Client: The target is a plasmid stabilization protein from Saganbacteria, possibly one domain of it: MIYFFKPSFKRLFKKLQALKRDQVLEAIEALKIVLESKKSIEGLGLKLLSNNIWEIRSSLKDRIIFTFDDEIITFVLVGNHDEVKRYLKNL

The starting antibody Fv is: VH: DVQLVESGGGLVQPGGSRKLSCSASGFTFDKANMHWVRQAPEKGLEWVAYIAMMVDVQYYADTVKGRFTISRDDPKNTLFLQMTSLRSEDTAMYYCVRSDSPGRPTDFDFWGQGTTLTVSS VL: DIVMTQATSSVPVTPGESVSISCRSSKSLLDDDGYNLLYWFLQRPGQSPQLLIYRASNRYSGVPDRFSGSGSGTAFTLTISRLEAEDVGVYYCMQNFDDPRTFGAGTKLELK

In silico complex, binder last:
């Protein structure tokens, strides 16, 4: 598995409060465990949105959006439900 | 055992540059967020900079923004602080500090010994 | 920036006493998960700071049970019961709620 972070993700991550940044990093590490060891992790909320676009939760309100293609994971967005929905419409 | 060892301090003239290093061992460095914190004589502690694990994102105190750059070399377990346009008010003991690991409630849980920077004309 | 205030700069102490150190923040440190993001550190003479209490009331590993933290929101207290000579030094509070992370000015405990 190869992991990339788009500039859009880095920009949105940088706007998060410290606690929320930690939650995002924790969720990404949990995703790596799921993908690499094929073990299930509760509360991650892994969900296919369309085609190669996936979602996990970093908290009750916050989502992480990534693409998954040929063992390449690219993190694209982070934010609450409404922010993510708006960003996806503008793609 | 967890160790953080700072180096690269010393005497520098105003307007000069200096790069501080912090060598880490005893924990998984690439899974830790890291800080620089400084302490001037007769002043309290001041947070200086933060670098996230993984995502290549940094934050700076307004007092150093544009002059200081935090960076990390994960294969070498090393944290850096590149300082430019140094001022007398940058004179301090500089500490390398481990931030929380994801999933751990403890933050700022290990501090190095510090390295002293003196900016004097 | 969140201002952290330790109103008392120095407290003379005697071993065996109980002492309390206060810290106030200019903004509530209570996060969405119900944690108070207030941390306490001790800096003994000639040493770097060491973590004592995280999230207002939790003792860090290896910290004796004579140290206890309390408080919520904007007002916090570190209490040292049955103080020992090794407990002298400067005590700092820090908020871990927002960037920039900020510290109180410190409260020095020194033997009478």
């Amino acid at each position: 598995m190869i992991y990339f972070f788009k500039p859009s993700f880095k920009r949105l991550f940088k706007k998060l409060q410290a606690l929320k940044r930690d939650q995002v990093l924790e969720a990404i590490e949990a995703l790596k465990i799921v993908l690499e060891s094929k073990k299930s992790i509760e509360g991650l909320g892994l969900k296919l949105l369309s085609n190669n676009i996936w979602e996990i939760r970093s908290s009750l309100k916050d989502r992480i959006i990534f693409t998954f293609d040929d063992e390449i994971i690219t993190f694209v967005l982070v934010g609450n439900h409404d922010e993510v929905k708006r960003y996806l419409k503008n793609l | 055992d967890v160790q953080l060892v700072e180096s690269g301090g010393g005497l520098v003239q105003p307007g000069g540059s200096r790069k501080l290093s912090c060598s880490a061992s005893g924990f998984t460095f690439d899974k830790a967020n890291m800080h620089w914190v400084r302490q001037a004589p007769e002043k309290g502690l001041e947070w200086v900079a933060y670098i996230a694990m993984m995502v290549d994102v940094q934050y700076y105190a307004d007092t150093v923004k544009g002059r200081f750059t935090i960076s990390r070399d994960d294969p070498k377990n090393t944290l850096f602080l590149q300082m430019t346009s140094l001022r007398s008010e940058d004179t301090a003991m500089y500490y390398c500090v481990r931030s929380d690991s994801p999933g751990r409630p403890t933050d700022f849980d290990f501090w190095g010994q510090g390295t002293t920077l003196t900016v004097s004309s | 920036d969140i201002v952290m205030t330790q109103a008392t700069s120095s407290v003379p102490v005697t071993p065996g006493e109980s002492v309390s150190i206060s810290c106030r923040s200019s903004k509530s440190l209570l996060d969405d998960d119900g944690y108070n993001l207030l941390y306490w550190f001790l800096q003994r003479p000639g040493q770097s700071p060491q973590l004592l209490i995280y999230r207002a009331s939790n003792r860090y590993s290896g910290v004796p049970d004579r140290f206890s933290g309390s408080g919520s929101g904007t007002a916090f207290t570190l209490t040292i019961s049955r103080l020992e000579a090794e407990d002298v030094g400067v005590y700092y509070c820090m908020q871990n709620f927002d960037d920039p992370r900020t510290f109180g000015a410190g409260t020095k405990l020194e033997l009478k």

Where do they meet?

Consultant: Structures and binding verdicts here all come from modelling, not measurement. Numbering runs sequentially along each chain. The site is mainly helical, with heavy CDR-H2 covering a hydrophobic patch formed by target Phe5, Phe13, Leu25 and Ile28. Target Lys10, Lys20, Arg21 and Glu29 form salt bridges with the antibody.

Client: With that as the baseline, does heavy N33D+D56F cost us any binding?

Consultant: Yes, a great deal is predicted lost, and no reliable pose emerges. Heavy Asn33 hydrogen-bonds to target Asp22, which another aspartate could repel. Phenylalanine cannot replace heavy Asp56's salt bridge to target Lys10. Either edit could be responsible.

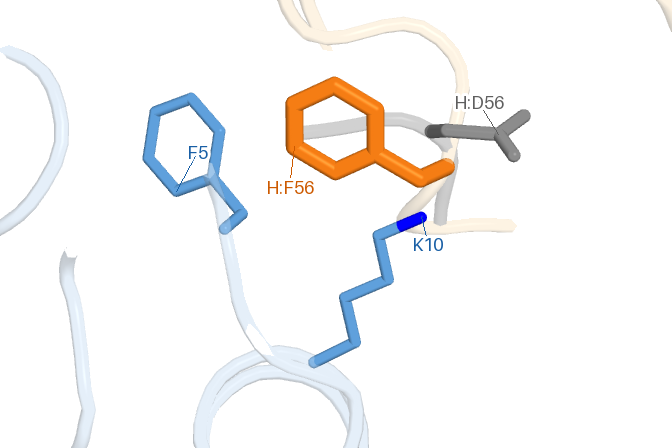
Heavy D56F overlaid on the earlier pose near target Phe5 and Lys10, with the old side chain gray, the new orange and target residues blue. Throughout, dashed lines are the polar contacts of just the one model drawn; the text goes by what most predictions agree on, which may be fewer bonds.

Client: Does heavy G103D + light R101M favour binding or disfavour it?

Consultant: The prediction strongly disfavours it, leaving the pose uncertain. Heavy Gly103 grazes target Glu26, where aspartate might be repelled. Removing light Arg101 looks helpful, since it sits near the like-charged target Arg21, but the pair shows no such benefit.

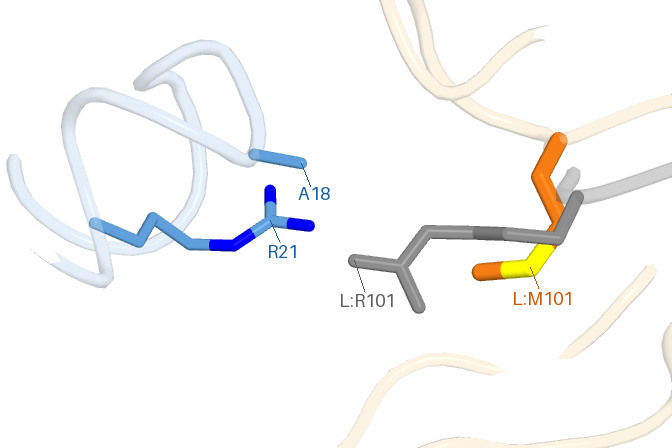
Light R101M with target Ala18 and Arg21.

Client: Can you tell me whether heavy G103E damages the interface?

Consultant: Yes, predicted binding suffers. Like glycine, the glutamate only brushes target Glu26, so it plausibly adds repulsion without useful contact.

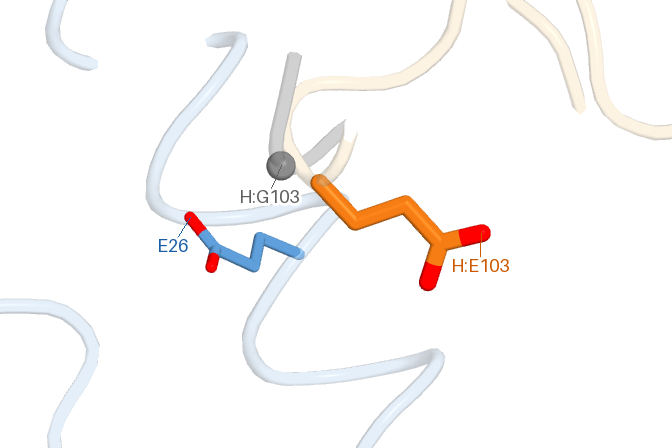
Heavy G103E with target Glu26.

Client: If heavy G103L + light R101T were the only changes, would binding stay the same?

Consultant: No, it is predicted to fall sharply, without a dependable pose. Leucine brings no charge toward target Glu26, and both candidates replacing light Arg101 fare badly. That arginine may matter, though neither isolates it.

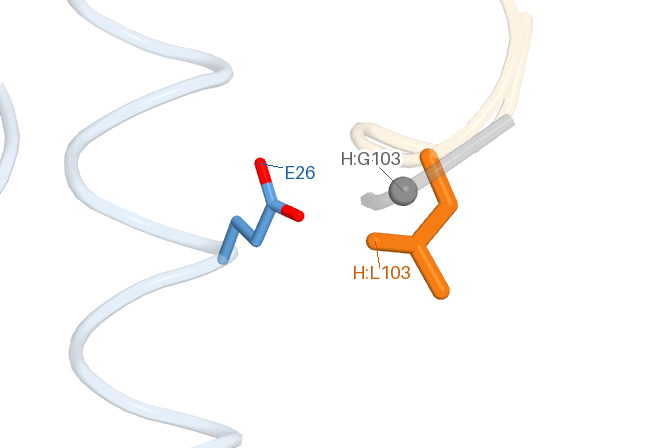
Heavy G103L with target Glu26.

Client: After heavy G103Y + light D31R, how well does it bind?

Consultant: Less well, the model suggests. Light Arg31 keeps the aspartate's contact with target Leu19, reaches Gln23 and forms a salt bridge with Glu26. However, heavy Tyr103 finds no stable contact, and heavy Asn33 loses its hydrogen bond to target Asp22, which may outweigh the gains.

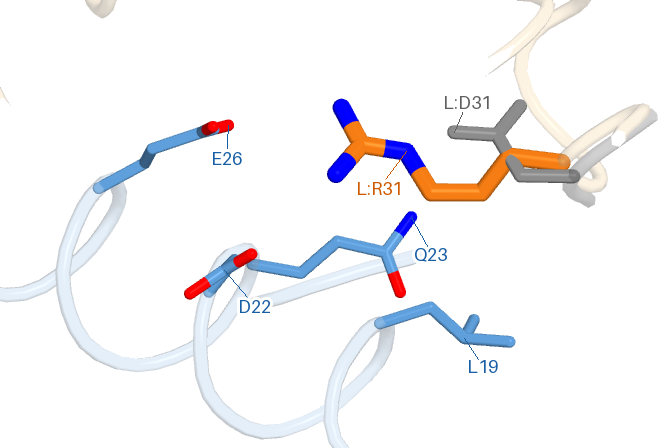
Light D31R with target Leu19, Asp22, Gln23 and Glu26, the old binder overlaid on the new pose.

Client: Does heavy G103T outperform the baseline?

Consultant: No, they are predicted to perform alike. The small, neutral threonine skims target Glu26 much as glycine does.

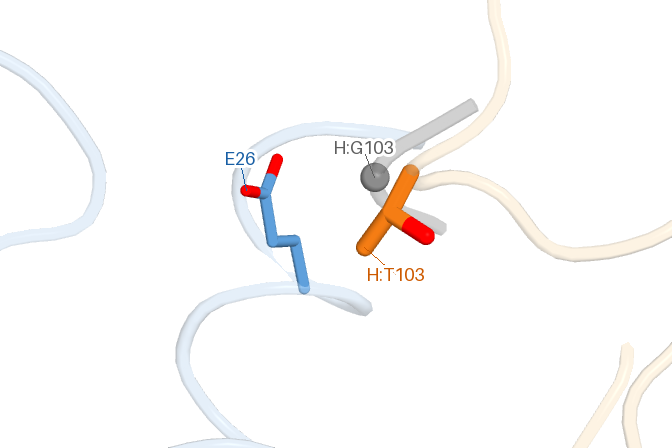
Heavy G103T with target Glu26.

Client: Does light D99N cost us anything?

Consultant: Yes, predicted binding drops. Light Asp99's salt bridge to target Arg21 fades to a glancing contact. Asparagine is similar in size but neutral, so the charge appears to matter.

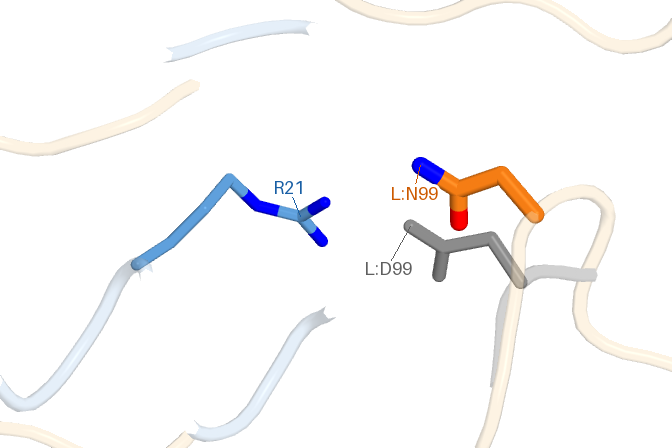
Light D99N with target Arg21.

Client: Is heavy F108M favourable or unfavourable?

Consultant: Favourable in the model, and it becomes the baseline. Neither side chain has lasting target contact, so the effect seems indirect, perhaps through CDR-H3 settling differently. Heavy Asp107 is no longer close to the like-charged target Asp22, heavy Pro102 now rests against that residue, and light Phe97 gains a backbone hydrogen bond to target Gln17.

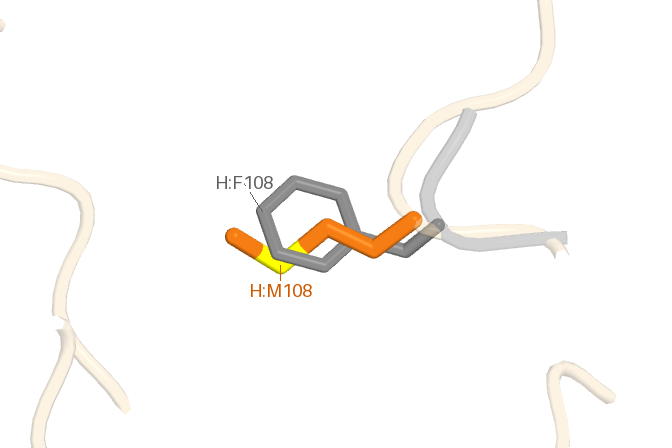
Heavy F108M, with no target residue close enough to draw.

Client: Does heavy M54H + light L37V harm the interface?

Consultant: Yes, predicted binding suffers badly. Heavy Met54 lies against target Phe5, Leu25, Ile28 and Glu29. Histidine hydrogen-bonds to Glu29 and Lys32 but abandons Phe5 and Leu25, while heavy Ala52 and Val55 lose target Phe13. Light residue 37 touches target Leu19 either way, so disrupted hydrophobic packing around heavy 54 is the likelier cause.

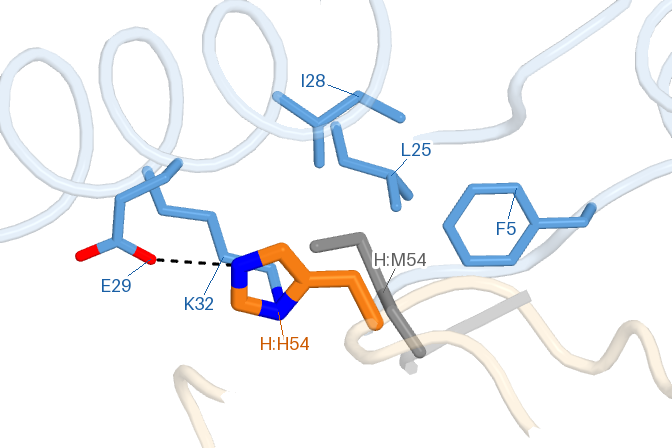
Heavy M54H with target Phe5, Leu25, Ile28, Glu29 and Lys32.

Client: With only light D32R+D98T changed, would binding remain the same?

Consultant: Yes, roughly, as modelled. In this baseline, light Asp32 only grazes target Lys20 and Lys61. Arginine puts a like charge near Lys61, and light Thr98 drops the aspartate's hydrogen bond to target Gln17. Both features seem peripheral. The baseline stays.

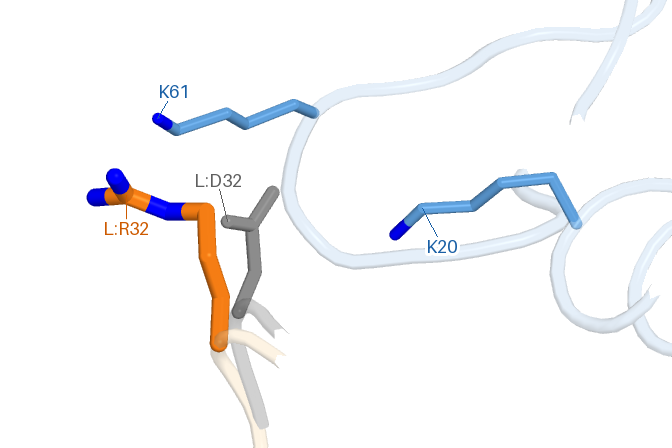
Light D32R with target Lys20 and Lys61.

Client: How well does it bind after heavy V57Y+Y59R?

Consultant: Far less well by prediction, with no trustworthy pose. Heavy Val57 fits among target Lys10, Phe13 and Lys14, where tyrosine may be too bulky. Heavy Tyr59 hydrogen-bonds to target Arg21 and the Lys14 backbone, and arginine would add positive charge beside both.

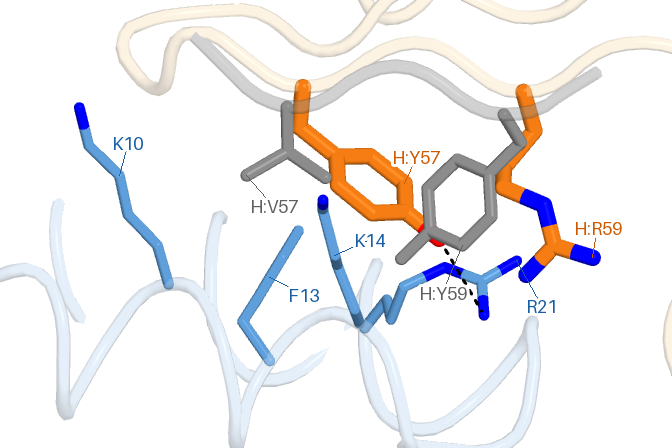
Heavy V57Y+Y59R with target Lys10, Phe13, Lys14 and Arg21.

Client: Does heavy M54V + light D99Q beat the baseline?

Consultant: No, it is predicted to underperform severely, and its placement is unresolved. Valine probably lacks methionine's reach across the hydrophobic patch, and glutamine cannot form the salt bridge to target Arg21. Their separate shares are unknown.

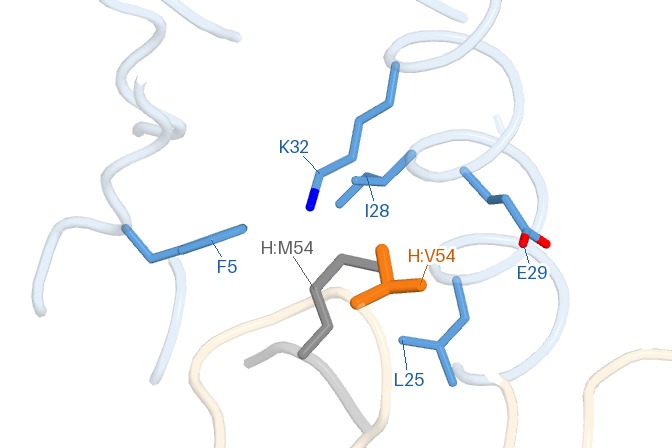
Heavy M54V with target Phe5, Leu25, Ile28, Glu29 and Lys32.

Client: Does heavy G103Y alone cost any binding?

Consultant: No, predicted binding holds, and the baseline stays. The ring lies against target Glu26 and Glu29, more contact than glycine makes but without clear benefit. This casts suspicion on light D31R in the earlier pairing, although the baseline differs.

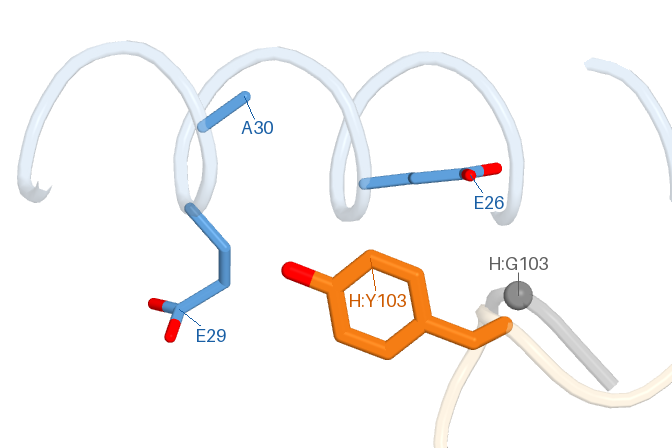
Heavy G103Y with target Glu26, Glu29 and Ala30.

Client: Does light N96S favour or disfavour binding?

Consultant: It disfavours predicted binding. Asparagine and serine both make only marginal contact with target Ala18, so the contacts don't explain the loss.

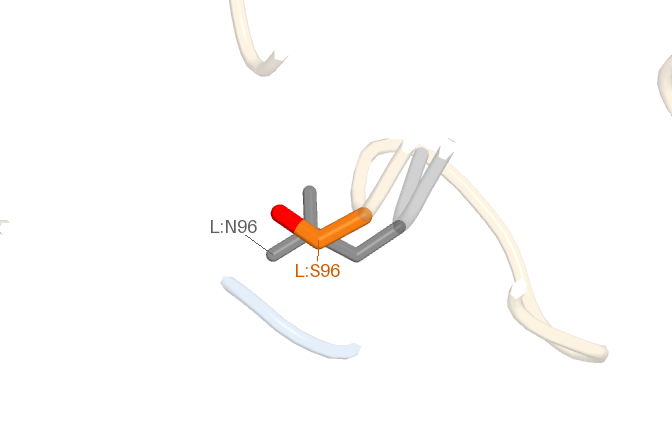
Light N96S, with no target residue close enough to draw.

Client: Would heavy V57A+Y59F damage the interface?

Consultant: No, binding is expected to hold, though without a gain worth keeping. Heavy Ala57 loses target Lys10 but retains Phe13 and Lys14. Heavy Phe59 still leans on target Lys14 and Arg21 without tyrosine's hydrogen bonds, suggesting those are dispensable.

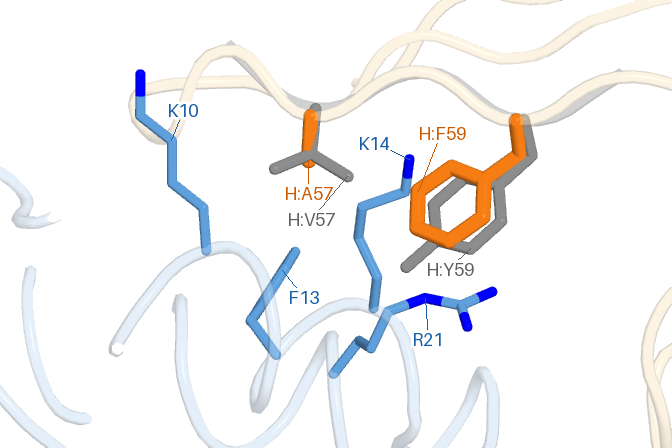
Heavy V57A+Y59F with target Lys10, Phe13, Lys14 and Arg21.

Client: Would heavy Y50L+V55P leave binding unchanged?

Consultant: No, the prediction is a steep decrease, with no credible pose. Heavy Val55 nestles among target Phe5, Phe9 and Phe13, and proline may distort that loop. Heavy Tyr50 only skirts target Arg21 and Asp22, but its replacement could also contribute.

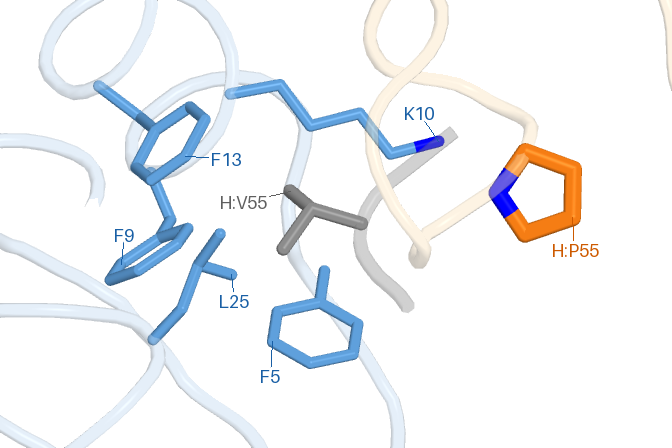
Heavy V55P overlaid on the earlier pose, with target Phe5, Phe9, Lys10, Phe13 and Leu25.

Client: After light D31S+F97Y, how well does it bind?

Consultant: Better, by prediction, and both edits join the baseline. Light Ser31 eases away from target Leu19, while light Asp33 gains contact there and a salt bridge to target Lys20. Light Tyr97 preserves the backbone hydrogen bond to target Gln17. A resettled CDR-L1 may explain the gain, but neither edit is isolated.

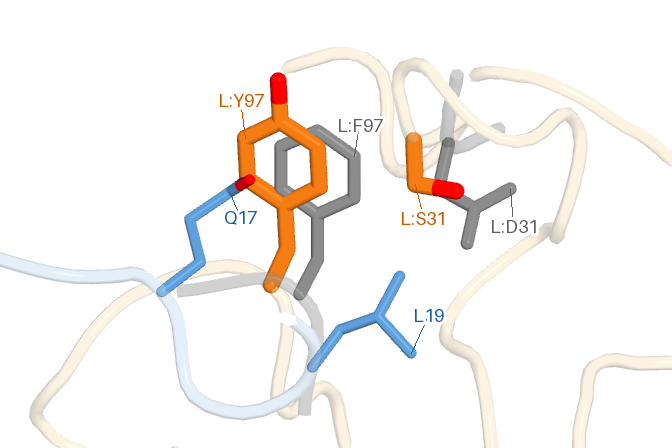
Light D31S+F97Y with target Gln17 and Leu19.

Client: Does heavy Y59I+G103L outperform the baseline?

Consultant: Yes, it is predicted to, and both are kept. Heavy Ile59 stays against target Lys14, giving up tyrosine's hydrogen bonds and its contact with Arg21. Heavy Leu103 takes over target Glu26 from heavy Pro102, and heavy Val55 gains contact with target Phe9. Better nonpolar packing may be the reason, though the credit cannot be divided.

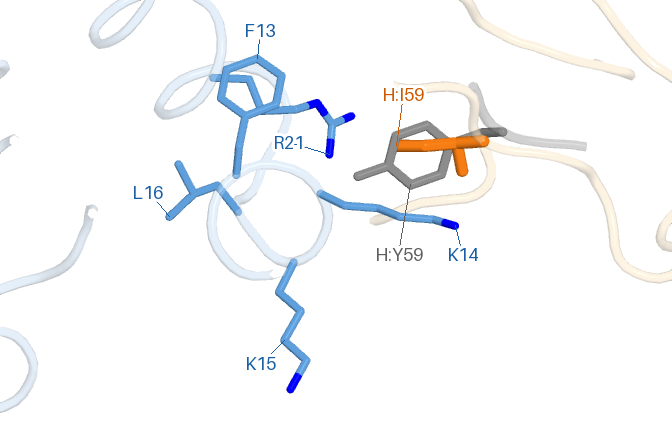
Heavy Y59I with target Phe13, Lys14 and Arg21.

Client: Which design is best overall?

Consultant: That one, carrying heavy Y59I+G103L+F108M and light D31S+F97Y. Its modelled interface is confident, and its predicted binding is far better than the start's: VH: DVQLVESGGGLVQPGGSRKLSCSASGFTFDKANMHWVRQAPEKGLEWVAYIAMMVDVQIYADTVKGRFTISRDDPKNTLFLQMTSLRSEDTAMYYCVRSDSPLRPTDMDFWGQGTTLTVSS VL: DIVMTQATSSVPVTPGESVSISCRSSKSLLSDDGYNLLYWFLQRPGQSPQLLIYRASNRYSGVPDRFSGSGSGTAFTLTISRLEAEDVGVYYCMQNYDDPRTFGAGTKLELK

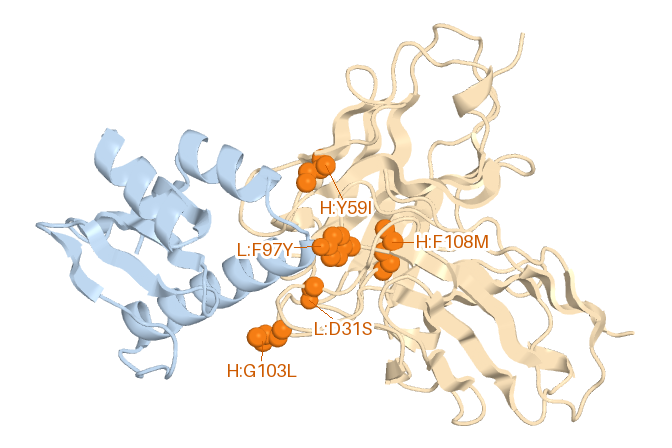
The final complex, target pale blue and binder pale orange, with side chains that differ from the start as orange spheres.

Client: What does this target want from a binder?

Consultant: The predictions favour a hydrophobic CDR-H2, with flexible heavy Met54 and compact heavy Val55 covering the target's phenylalanines, Leu25 and Ile28. Heavy 57 suits a small side chain, and heavy 59 a nonpolar one against target Lys14.

Around that core, they favour an acid at light 99 for target Arg21. The best design also keeps heavy Asp56 for target Lys10, heavy Lys31 for target Glu29 and heavy Asn33 for target Asp22. Heavy 103 accepts neutral side chains, methionine at heavy 108 seems to help indirectly, and light Ser31 and Tyr97 are favoured as a pair.

They argue against acids facing target Asp22 or Glu26, neutralising light Asp99 and replacing light Asn96 with serine. On evidence from paired edits only, also be wary of replacing light Arg101 or heavy Met54, proline at heavy 55, and bulk or positive charge beside target Lys14.